# A helical minibinder for DNA polymerase epsilon subunit D

The starting design is a 93-residue minibinder whose four helices lie against a largely helical target, DNA polymerase epsilon subunit D isoform X1 from rosids (possibly a single domain of it). All structures and binding outcomes here are computed, and none comes from an assay.

Target sequence: MEKKIVAGIEELPKTIVRRVVKEKLSQCSRDQDISVNKDSLLAFCESARIFIHYLSATFLSRANDICKESKRQTIKAEDVLKALEDMEFPELVRPLKASLNGE

Starting design: GNFLLSLFSSKDSGKSPKPFKKFIKFFFSSLKGGKNKKEAKIFLEFADIFLEIFLEYVKSKKDDEETKIKVKLYEVIKEKIEKKLKELEEEES

Co-folded model of the target and the binder:
């Protein structure tokens, strides 16, 4: 995949990926100093990028369809909230509304 | 692990719907307390890691309105993941 084809999604910095992975594995392990070999780190980087791509595409696709139905070019918060309801995941709607409004 | 790699490895043949749909289904099932609690816990731990990486990255980049909405959504999702992980840990005790 070239960058042009996935223009909303860039490669994740390996330094951030390494730091977060090591911190989380240390929290789950009996050992404080867990080492992640290079092959595992590369797999984490790729998996993280793919995971975020799929998650974003899930909500962007649904919310974008709602946005286009409303004749708009830019997704609004209401599009995402309606997408969550359409996906039958209403337990996220109230917390997201609160976060968006600062209420 | 190998389960996460197989779930994320794009073996699709130009069609995204099946692996994508399976991912969404398993992700939401894990949040709602499906079967295979051990696999759900492992998956949610990785999802928590991936979301933390993403949030750190995105917050360091563009700050447009669409990105802010995504960040807030993913922060809410991450909170649900952390709550569910805590519940799963307590059930193991």
């Amino acid at each position: 995949m070239e960058k042009k084809i996935v223009a909303g999604i860039e490669e994740l910095p390996k330094t951030i990926v390494r730091r977060v992975v090591k911190e989380k594995l240390s929290q789950c392990s009996r050992d404080q100093d867990i080492s992640v070999n290079k092959d595992s780190l590369l797999a984490f980087c790729e998996s993280a990028r793919i995971f975020i791509h799929y998650l974003s595409a899930t909500f962007l696709s649904r919310a974008n369809d709602i946005c286009k139905e409303s004749k708009r070019q830019t997704i609004k918060a209401e599009d995402v909230l309606k997408a969550l309801e359409d996906m039958e995941f209403p337990e996220l709607v109230r917390p997201l509304k609160a976060s968006l409004n600062g209420e | 692990g190998n389960f996460l790699l197989s779930l994320f490895s794009s073996k699709d043949s130009g069609k995204s719907p099946k692996p994508f749909k399976k991912f969404i289904k398993f992700f939401f099932s894990s949040l709602k307390g499906g079967k295979n609690k051990k696999e759900a816990k492992i998956f949610l731990e990785f999802a928590d890691i991936f979301l933390e990486i993403f949030l750190e990255y995105v917050k360091s980049k563009k700050d447009d309105e669409e990105t802010k909405i995504k960040v807030k959504l993913y922060e809410v999702i991450k909170e649900k993941i952390e709550k569910k992980l805590k519940e799963l840990e307590e059930e193991e005790s």

Binder helix 2 rests on the target's Phe51, Tyr54, Leu55 and Phe89. Helix 3 runs from target Phe44 and Phe51 toward Pro13, forming salt bridges with Arg19 and Lys24. Helix 4 covers target Phe59, Val80 and Leu96, while helix 1 touches Ala43 and Ile50. Each mutant is made from, and compared with, the working design, meaning the best so far.

## D48Q and K80A

What happens when D48Q removes a charge from helix 3 and K80A shortens a side chain on helix 4? Computed binding stays about level. Gln48 hydrogen-bonds to target Lys24 where Asp48 made a salt bridge, and Ala80 only grazes target Leu92. Neither original contact seems essential, and the starting design stays in place.

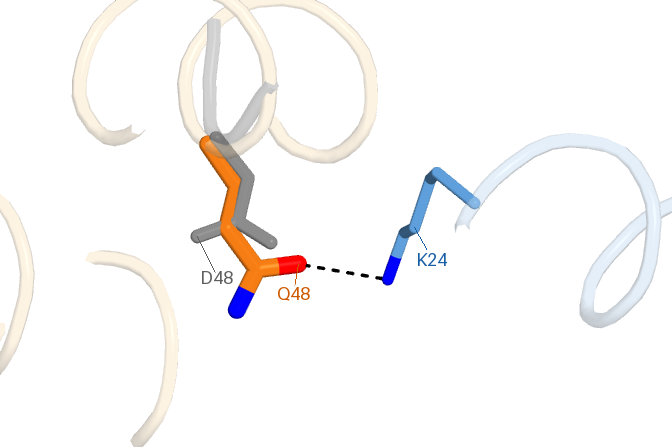
D48Q beside target Lys24, with the old side chain gray, the new one orange and target residues blue. Throughout, dashed lines are the polar contacts of just the one model drawn; a bond that most other predictions lack is treated as absent in the text.

## L51F and E52D

How does helix 3 respond to the bulkier L51F and the shorter E52D? Computed binding goes down, and the pair is dropped. Leu51 had fitted against target Phe51 and Leu55, and Glu52 had reached Val20 and Lys24. The mutant cannot be placed reliably, so crowding by the ring and the acid's shorter reach are only possible explanations.

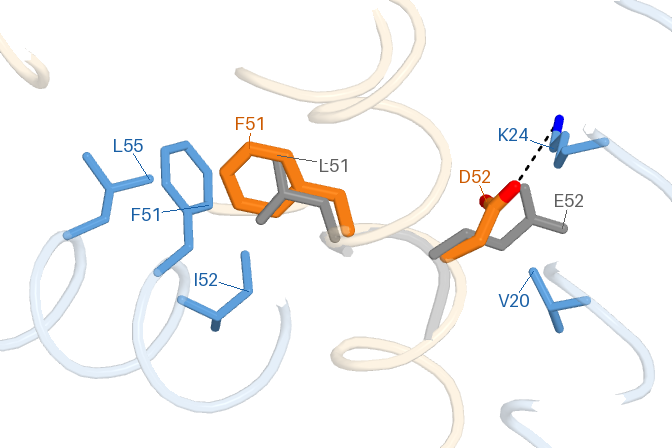
L51F and E52D with target Val20, Lys24, Phe51, Ile52 and Leu55.

## D48L and E56Q

What if D48L and E56Q neutralize two acids on helix 3? Predicted affinity hardly moves, so neither is adopted. Leu48 gives up the salt bridge to target Lys24. Gln56 still lies against target Ile16 and trades its salt bridge with Arg19 for a hydrogen bond. Water competes for exposed charges, which may make such bridges cheap to lose.

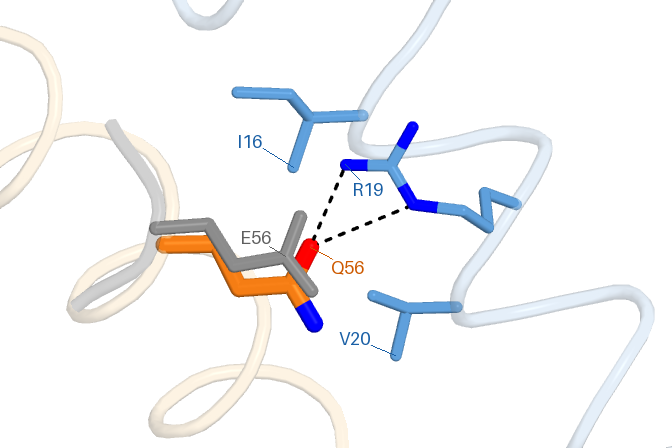
E56Q with target Ile16, Arg19 and Val20.

## S10A, I49F, F54V and Y74E

What do S10A, I49F, F54V and Y74E do together? They are expected to reduce affinity sharply and are discarded. No dependable pose emerges. Loop residue Ser10 had no lasting contact, but Ile49 met target Lys24, Phe54 covered Ile52, and Tyr74 lay on Leu55 while hydrogen-bonding to Ser56. Shrinking one ring and replacing another with a charge plausibly spoils this hydrophobic patch.

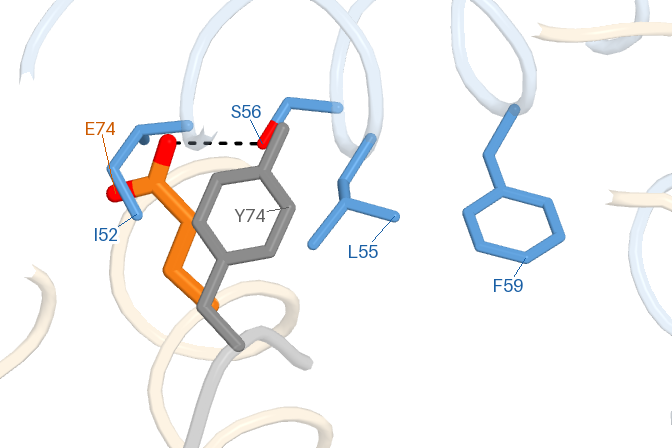
Y74E with target Ile52, Leu55, Ser56 and Phe59.

## F28A and Y74W

Suppose F28A removes a ring from helix 2 while Y74W enlarges one on helix 4? Computed binding is essentially unchanged, and the starting design remains. Ala28 keeps target Phe89 but loses Met87. Trp74 gives up the hydrogen bond and spreads across target Leu55, Ser56, Phe59 and Leu60. A loss and a gain may cancel, or both may be small.

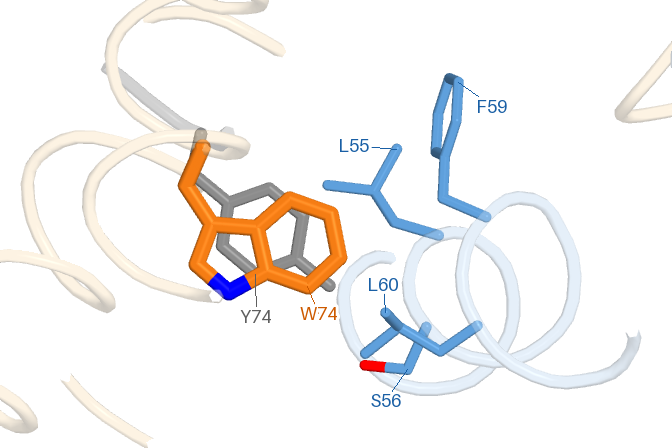
Y74W with target Leu55, Ser56, Phe59 and Leu60.

## L5F, F8M, K32Y and L51Y

How does the binder fare with L5F, F8M, K32Y and L51Y? The set is expected to reduce affinity and is left behind. Leu5 and Phe8 had touched target Ala43 and Ile50, and Lys32 had hydrogen-bonded to the Glu88 backbone. The new pose is uncertain. Another ring replacing binder Leu51 hints at limited room beside target Phe51, though the other substitutions could be responsible.

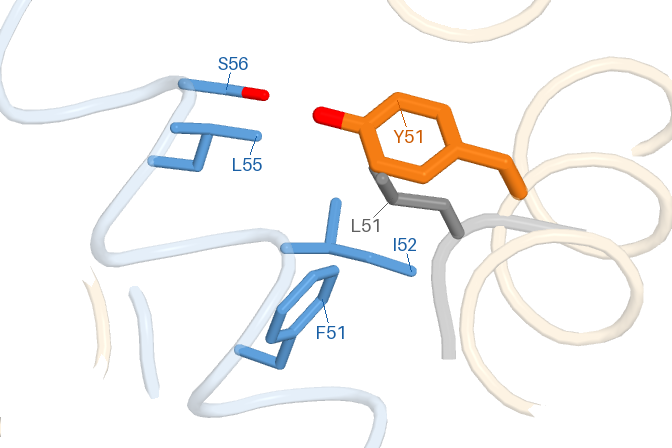
L51Y with target Phe51, Ile52, Leu55 and Ser56.

## L44F and Y74F

What follows when L44F adds a ring to helix 3 and Y74F removes a hydroxyl from helix 4? Computed binding goes up, and this becomes the working design. Phe74 stays against target Leu55 and Ser56 without the hydrogen bond, suggesting that the ring is what this greasy site needs. Binder Ile24 also gains target Phe51 and Tyr54. Binder position 44 has no stable target contact before or after, but an indirect contribution remains possible.

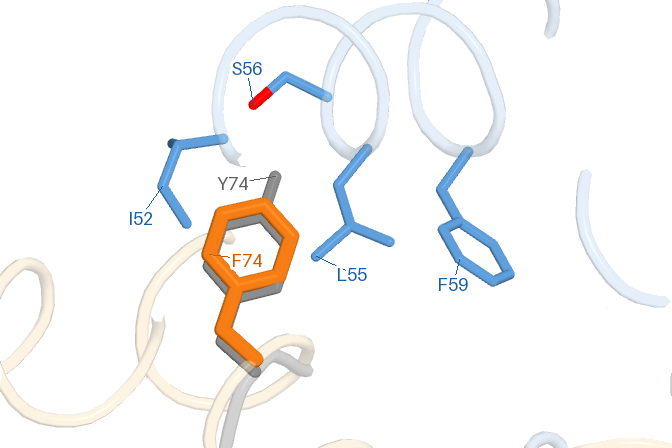
Y74F with target Ile52, Leu55, Ser56 and Phe59.

## F28L and F50Y

And if F28L trims helix 2 while F50Y adds a hydroxyl to helix 3? The pair is expected to enhance affinity and is carried forward. Phe28 had by now spanned target Leu55, Thr58, Phe59 and Phe89, and Leu28 retains the two aromatic partners. Tyr50 stays against target Ala48 and Phe51 and adds a hydrogen bond to Ser47. Either that polar pairing or an easier fit for leucine could explain the gain.

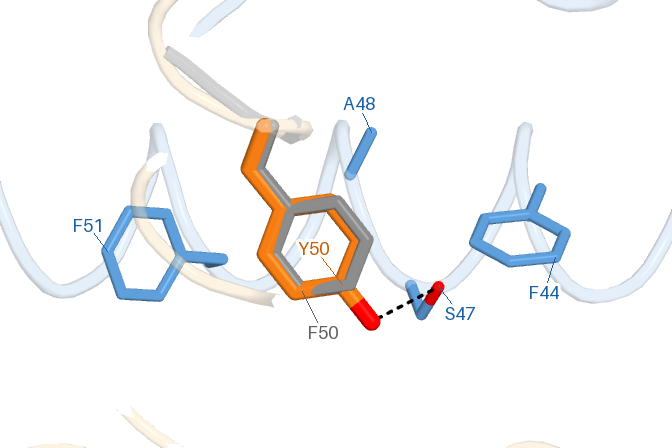
F50Y with target Phe44, Ser47, Ala48 and Phe51.

## F20Q, I24V, E66I and K80T

What comes of combining F20Q and I24V on helix 2 with E66I and K80T on helix 4? Computed binding rises, and the working design takes all four. Gln20 keeps target Ser47 and Ile50, exchanging Tyr54 for Phe51. Val24 adds target Leu55, as does binder Phe27, so smaller side chains may let helix 2 settle closer. Ile66 only brushes target Leu60 and Ile75, and position 80 moves from Glu91 to Leu92. Credit cannot be divided among them.

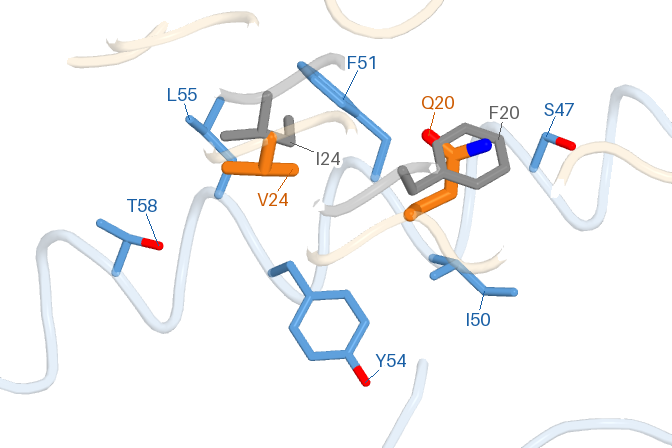
I24V and F20Q with target Ser47, Ile50, Phe51, Tyr54, Leu55 and Thr58.

## F23L and D64S

What is the effect of F23L on helix 2 with D64S in a loop? Computed binding goes down, so both are set aside. Leu23 still meets target Phe51, but binder Leu51 no longer does. A ring may cover that aromatic residue better than leucine can. Position 64 has no persistent target contact in either form, although that does not clear it.

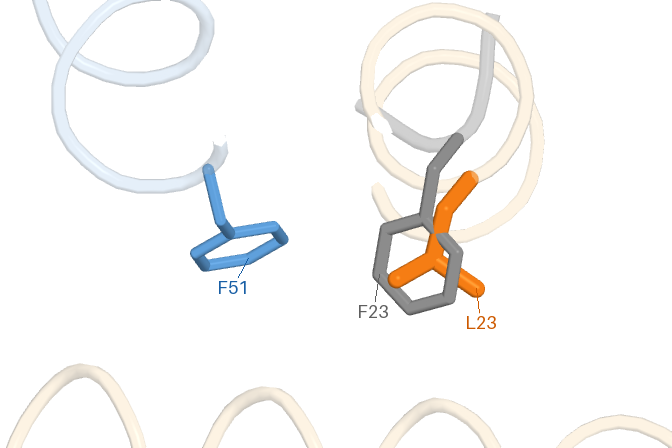
F23L beside target Phe51.

## K62E and K70I

Does it matter if K62E reverses a loop charge and K70I makes helix 4 greasier? Predicted affinity is about the same, and neither is kept. Position 62 stays off the target. Ile70 rests on target Leu60, which lysine only skimmed, while binder Tyr57 loses its hydrogen bond to Glu10. An added hydrophobic contact need not bring a net gain.

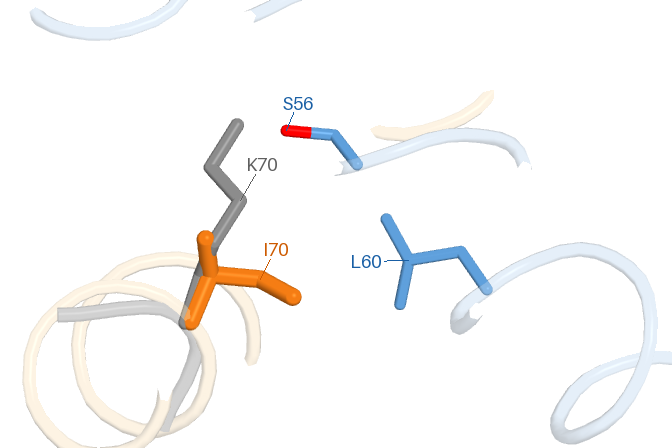
K70I with target Ser56 and Leu60.

## L28G, K32I, V76Y and I77M

What about L28G and K32I on helix 2, with V76Y and I77M on helix 4? Computed binding falls steeply, and the mutant is rejected. Its placement is unreliable. Leu28 and Ile77 had both met target Phe59, Lys32 had bonded to the Met87 backbone, and Val76 had nestled among Leu92, Pro95 and Leu96. Alanine was tolerated at 28, but glycine may loosen the helix, and tyrosine may overfill the valine's site.

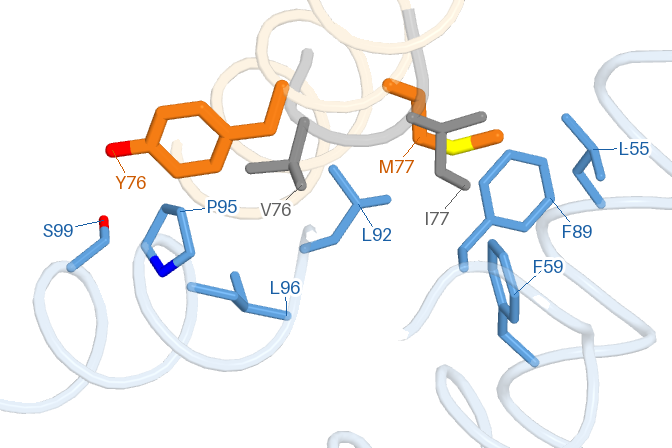
V76Y and I77M with nearby target residues including Phe59, Leu92, Pro95 and Leu96.

## A47P, Y50P, E56A and K70R

Where do A47P, Y50P, E56A and K70R lead? They are expected to reduce affinity greatly and go no further. No trustworthy pose is found. Ala47 and Tyr50 had both faced target Phe51, and proline, lacking a backbone NH, probably distorts helix 3 there. Ala56 also cannot pair with target Arg19, while position 70 had only slight contact to begin with.

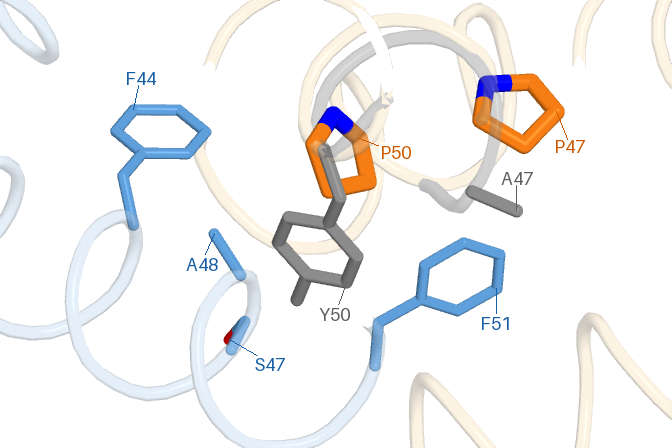
Y50P and A47P with target Phe44, Ser47, Ala48 and Phe51.

## Y57F, K70E, F74I and K84R

How does Y57F on helix 3 combine with K70E, F74I and K84R on helix 4? Computed binding drops a long way, and none is retained. Ile74 loses the ring's hold on target Ile52, Leu55 and Ser56, and binder Leu73 slips off Leu84 and Leu96. Phe57 loses target Glu10 and Ile16, while Glu70 and Arg84 make only glancing contact. Since the Glu10 hydrogen bond vanished earlier without a net penalty, the missing ring at 74 is the stronger suspect.

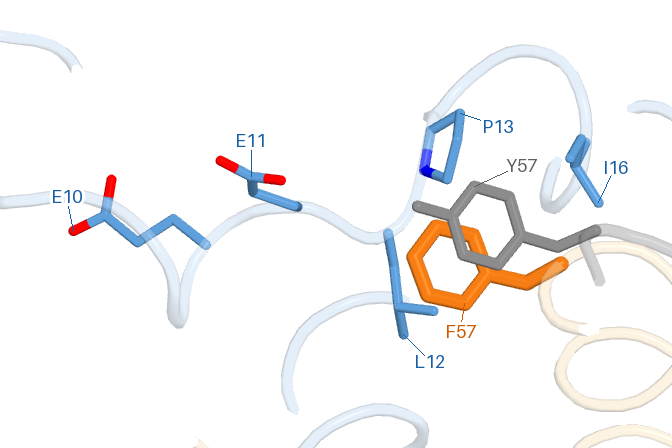
Y57F with target Glu10, Glu11, Leu12, Pro13 and Ile16.

## D64S and I81S

What do two serines, D64S in a loop and I81S on helix 4, bring? They are expected to reduce affinity and are not adopted. Neither position holds a target contact before or after, so direct contacts do not explain this. Elsewhere, binder Phe27 leaves target Leu55 and Leu73 leaves Leu96, perhaps through altered packing within the binder. Both mutants carrying D64S lose ground, but it is never tested alone.

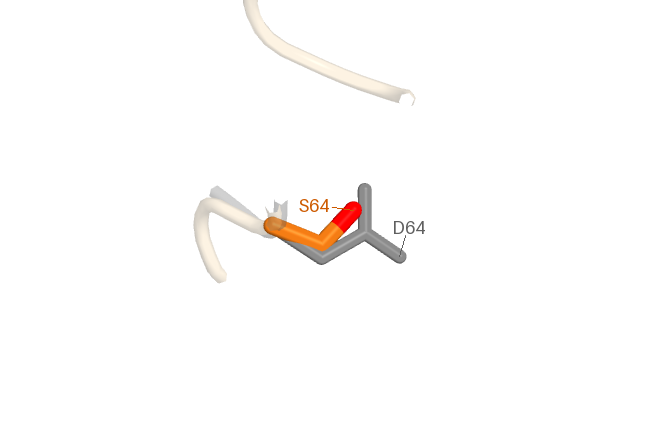
D64S, with no target residue close enough to be drawn.

## K15V, L31A, L51P and L73M

What results from K15V in a loop, plus L31A, L51P and L73M across three helices? Computed binding goes down markedly, and the working design stands. The pose shifts: Ala31 loses target Phe89, Pro51 scarcely reaches target Phe51, and Met73 keeps Phe59 but trades Leu84 and Leu96 for Leu55. Val15 stays off the target. A proline kink and weakened hydrophobic contacts could both contribute.

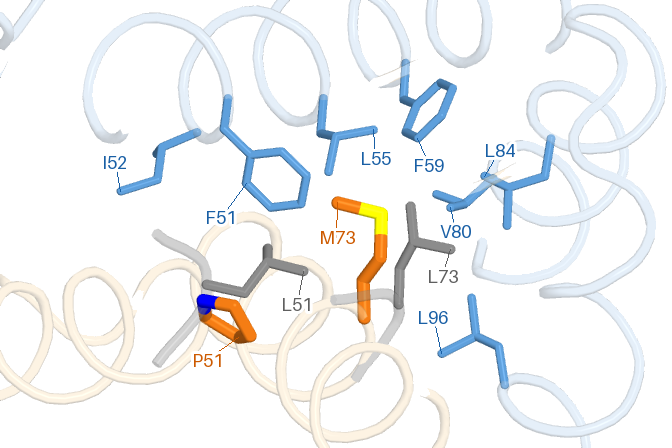
L73M and L51P with target residues including Phe51, Leu55, Phe59, Leu84 and Leu96.

## P17D and K62E

What if P17D and K62E put acids into two loops? Computed binding holds steady, so neither is taken up. Asp17 hydrogen-bonds to target Tyr54, whereas proline only grazed Ser47, and Glu62 again finds no partner. Binder Glu52 loses its salt bridge to target Lys24, which may offset the new bond.

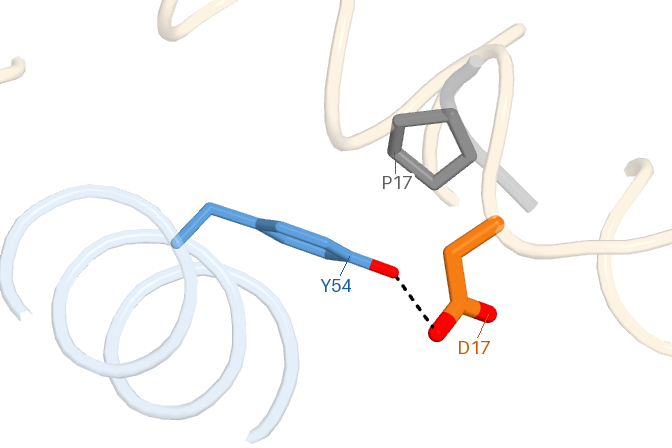
P17D beside target Tyr54, with the old binder laid onto the new pose.

## G14D and P17Y

How do G14D and P17Y act in the loop before helix 2? Predicted affinity is little changed, and the pair is passed over. Tyr17 lies against target Ile50 and Tyr54, while Asp14, like glycine, makes no lasting contact. The loop may be too flexible for the extra contact to pay.

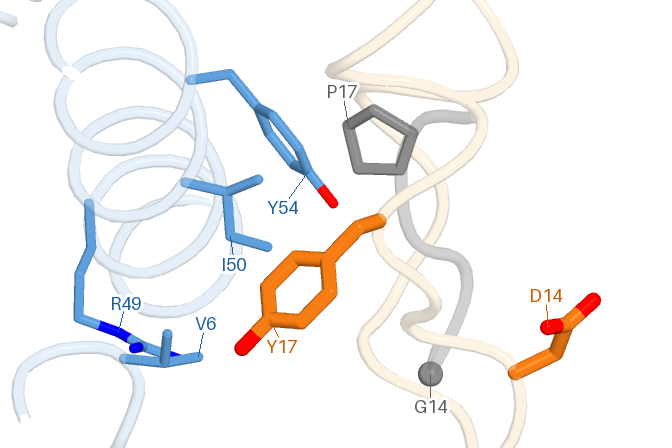
P17Y and G14D with target Val6, Arg49, Ile50 and Tyr54, the old binder laid onto the new pose.

## L4D, L7F, Q20L and K72L

What happens with L4D and L7F on helix 1, alongside Q20L and K72L? Computed binding stays much the same, and the working design is kept. Asp4 loses a faint contact, Phe7 leaves target Phe44, and Leu72 keeps Leu100 but loses the salt bridge to Glu103. Leu20 meets the same target residues as glutamine, suggesting that position 20 need not be polar.

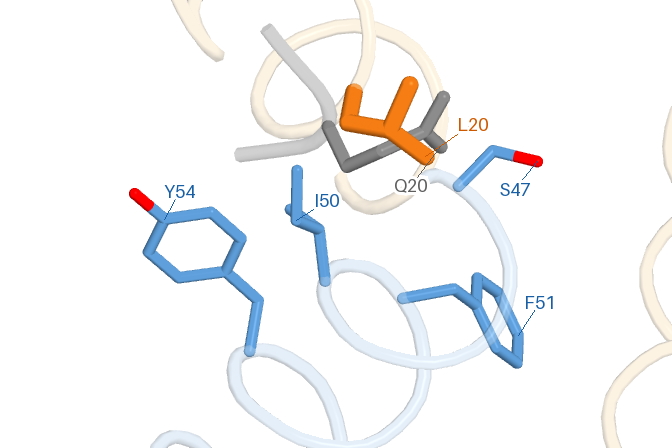
Q20L with target Ser47, Ile50, Phe51 and Tyr54.

## The resulting design

The best design overall carries F20Q, I24V, F28L, L44F, F50Y, E66I, Y74F and K80T. Its computed binding is far above that of the start, and its interface is predicted with confidence.

Final design: GNFLLSLFSSKDSGKSPKPQKKFVKFFLSSLKGGKNKKEAKIFFEFADIYLEIFLEYVKSKKDDEITKIKVKLFEVIKETIEKKLKELEEEES

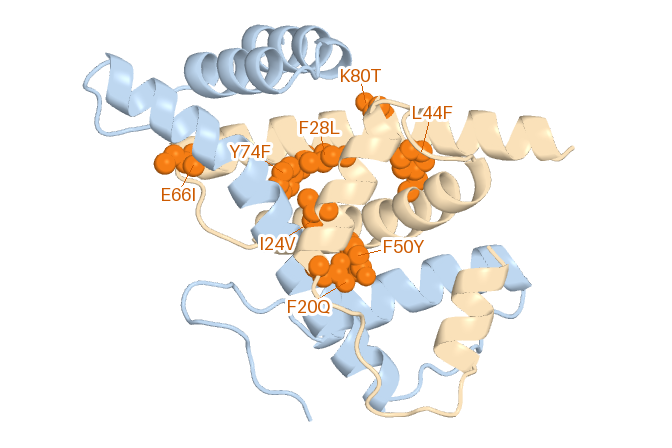
The whole final complex, with the target pale blue, the binder pale orange and side chains that differ from the start as orange spheres.

## What the target wants from a binder

The predictions favor hydrophobic coverage of the target helix bearing Phe44, Phe51, Leu55 and Phe59, although grouped substitutions make every single-position preference an inference. Around target Phe51, they favor binder Phe23, a compact Val24, Ala47 and Leu51, with Tyr50 offering a ring and a hydroxyl near Ser47. Position 74 appears to need an aromatic ring against target Leu55, preferably phenylalanine. Aliphatic Leu28, Leu31, Leu73, Val76 and Ile77 suit the surface formed by target Phe59, Phe89 and Leu96, while Phe54 covers Ile52 and Tyr57 covers Leu12 and Pro13.

Binder positions 17, 20, 48 and 62 look permissive, and individual salt bridges seem dispensable. The predictions argue against proline in helix 3, glycine at 28, rings at 51 and nonaromatic residues at 74. They also advise care at 64 and 81, where substitutions accompany weaker computed binding without holding any contact with the target.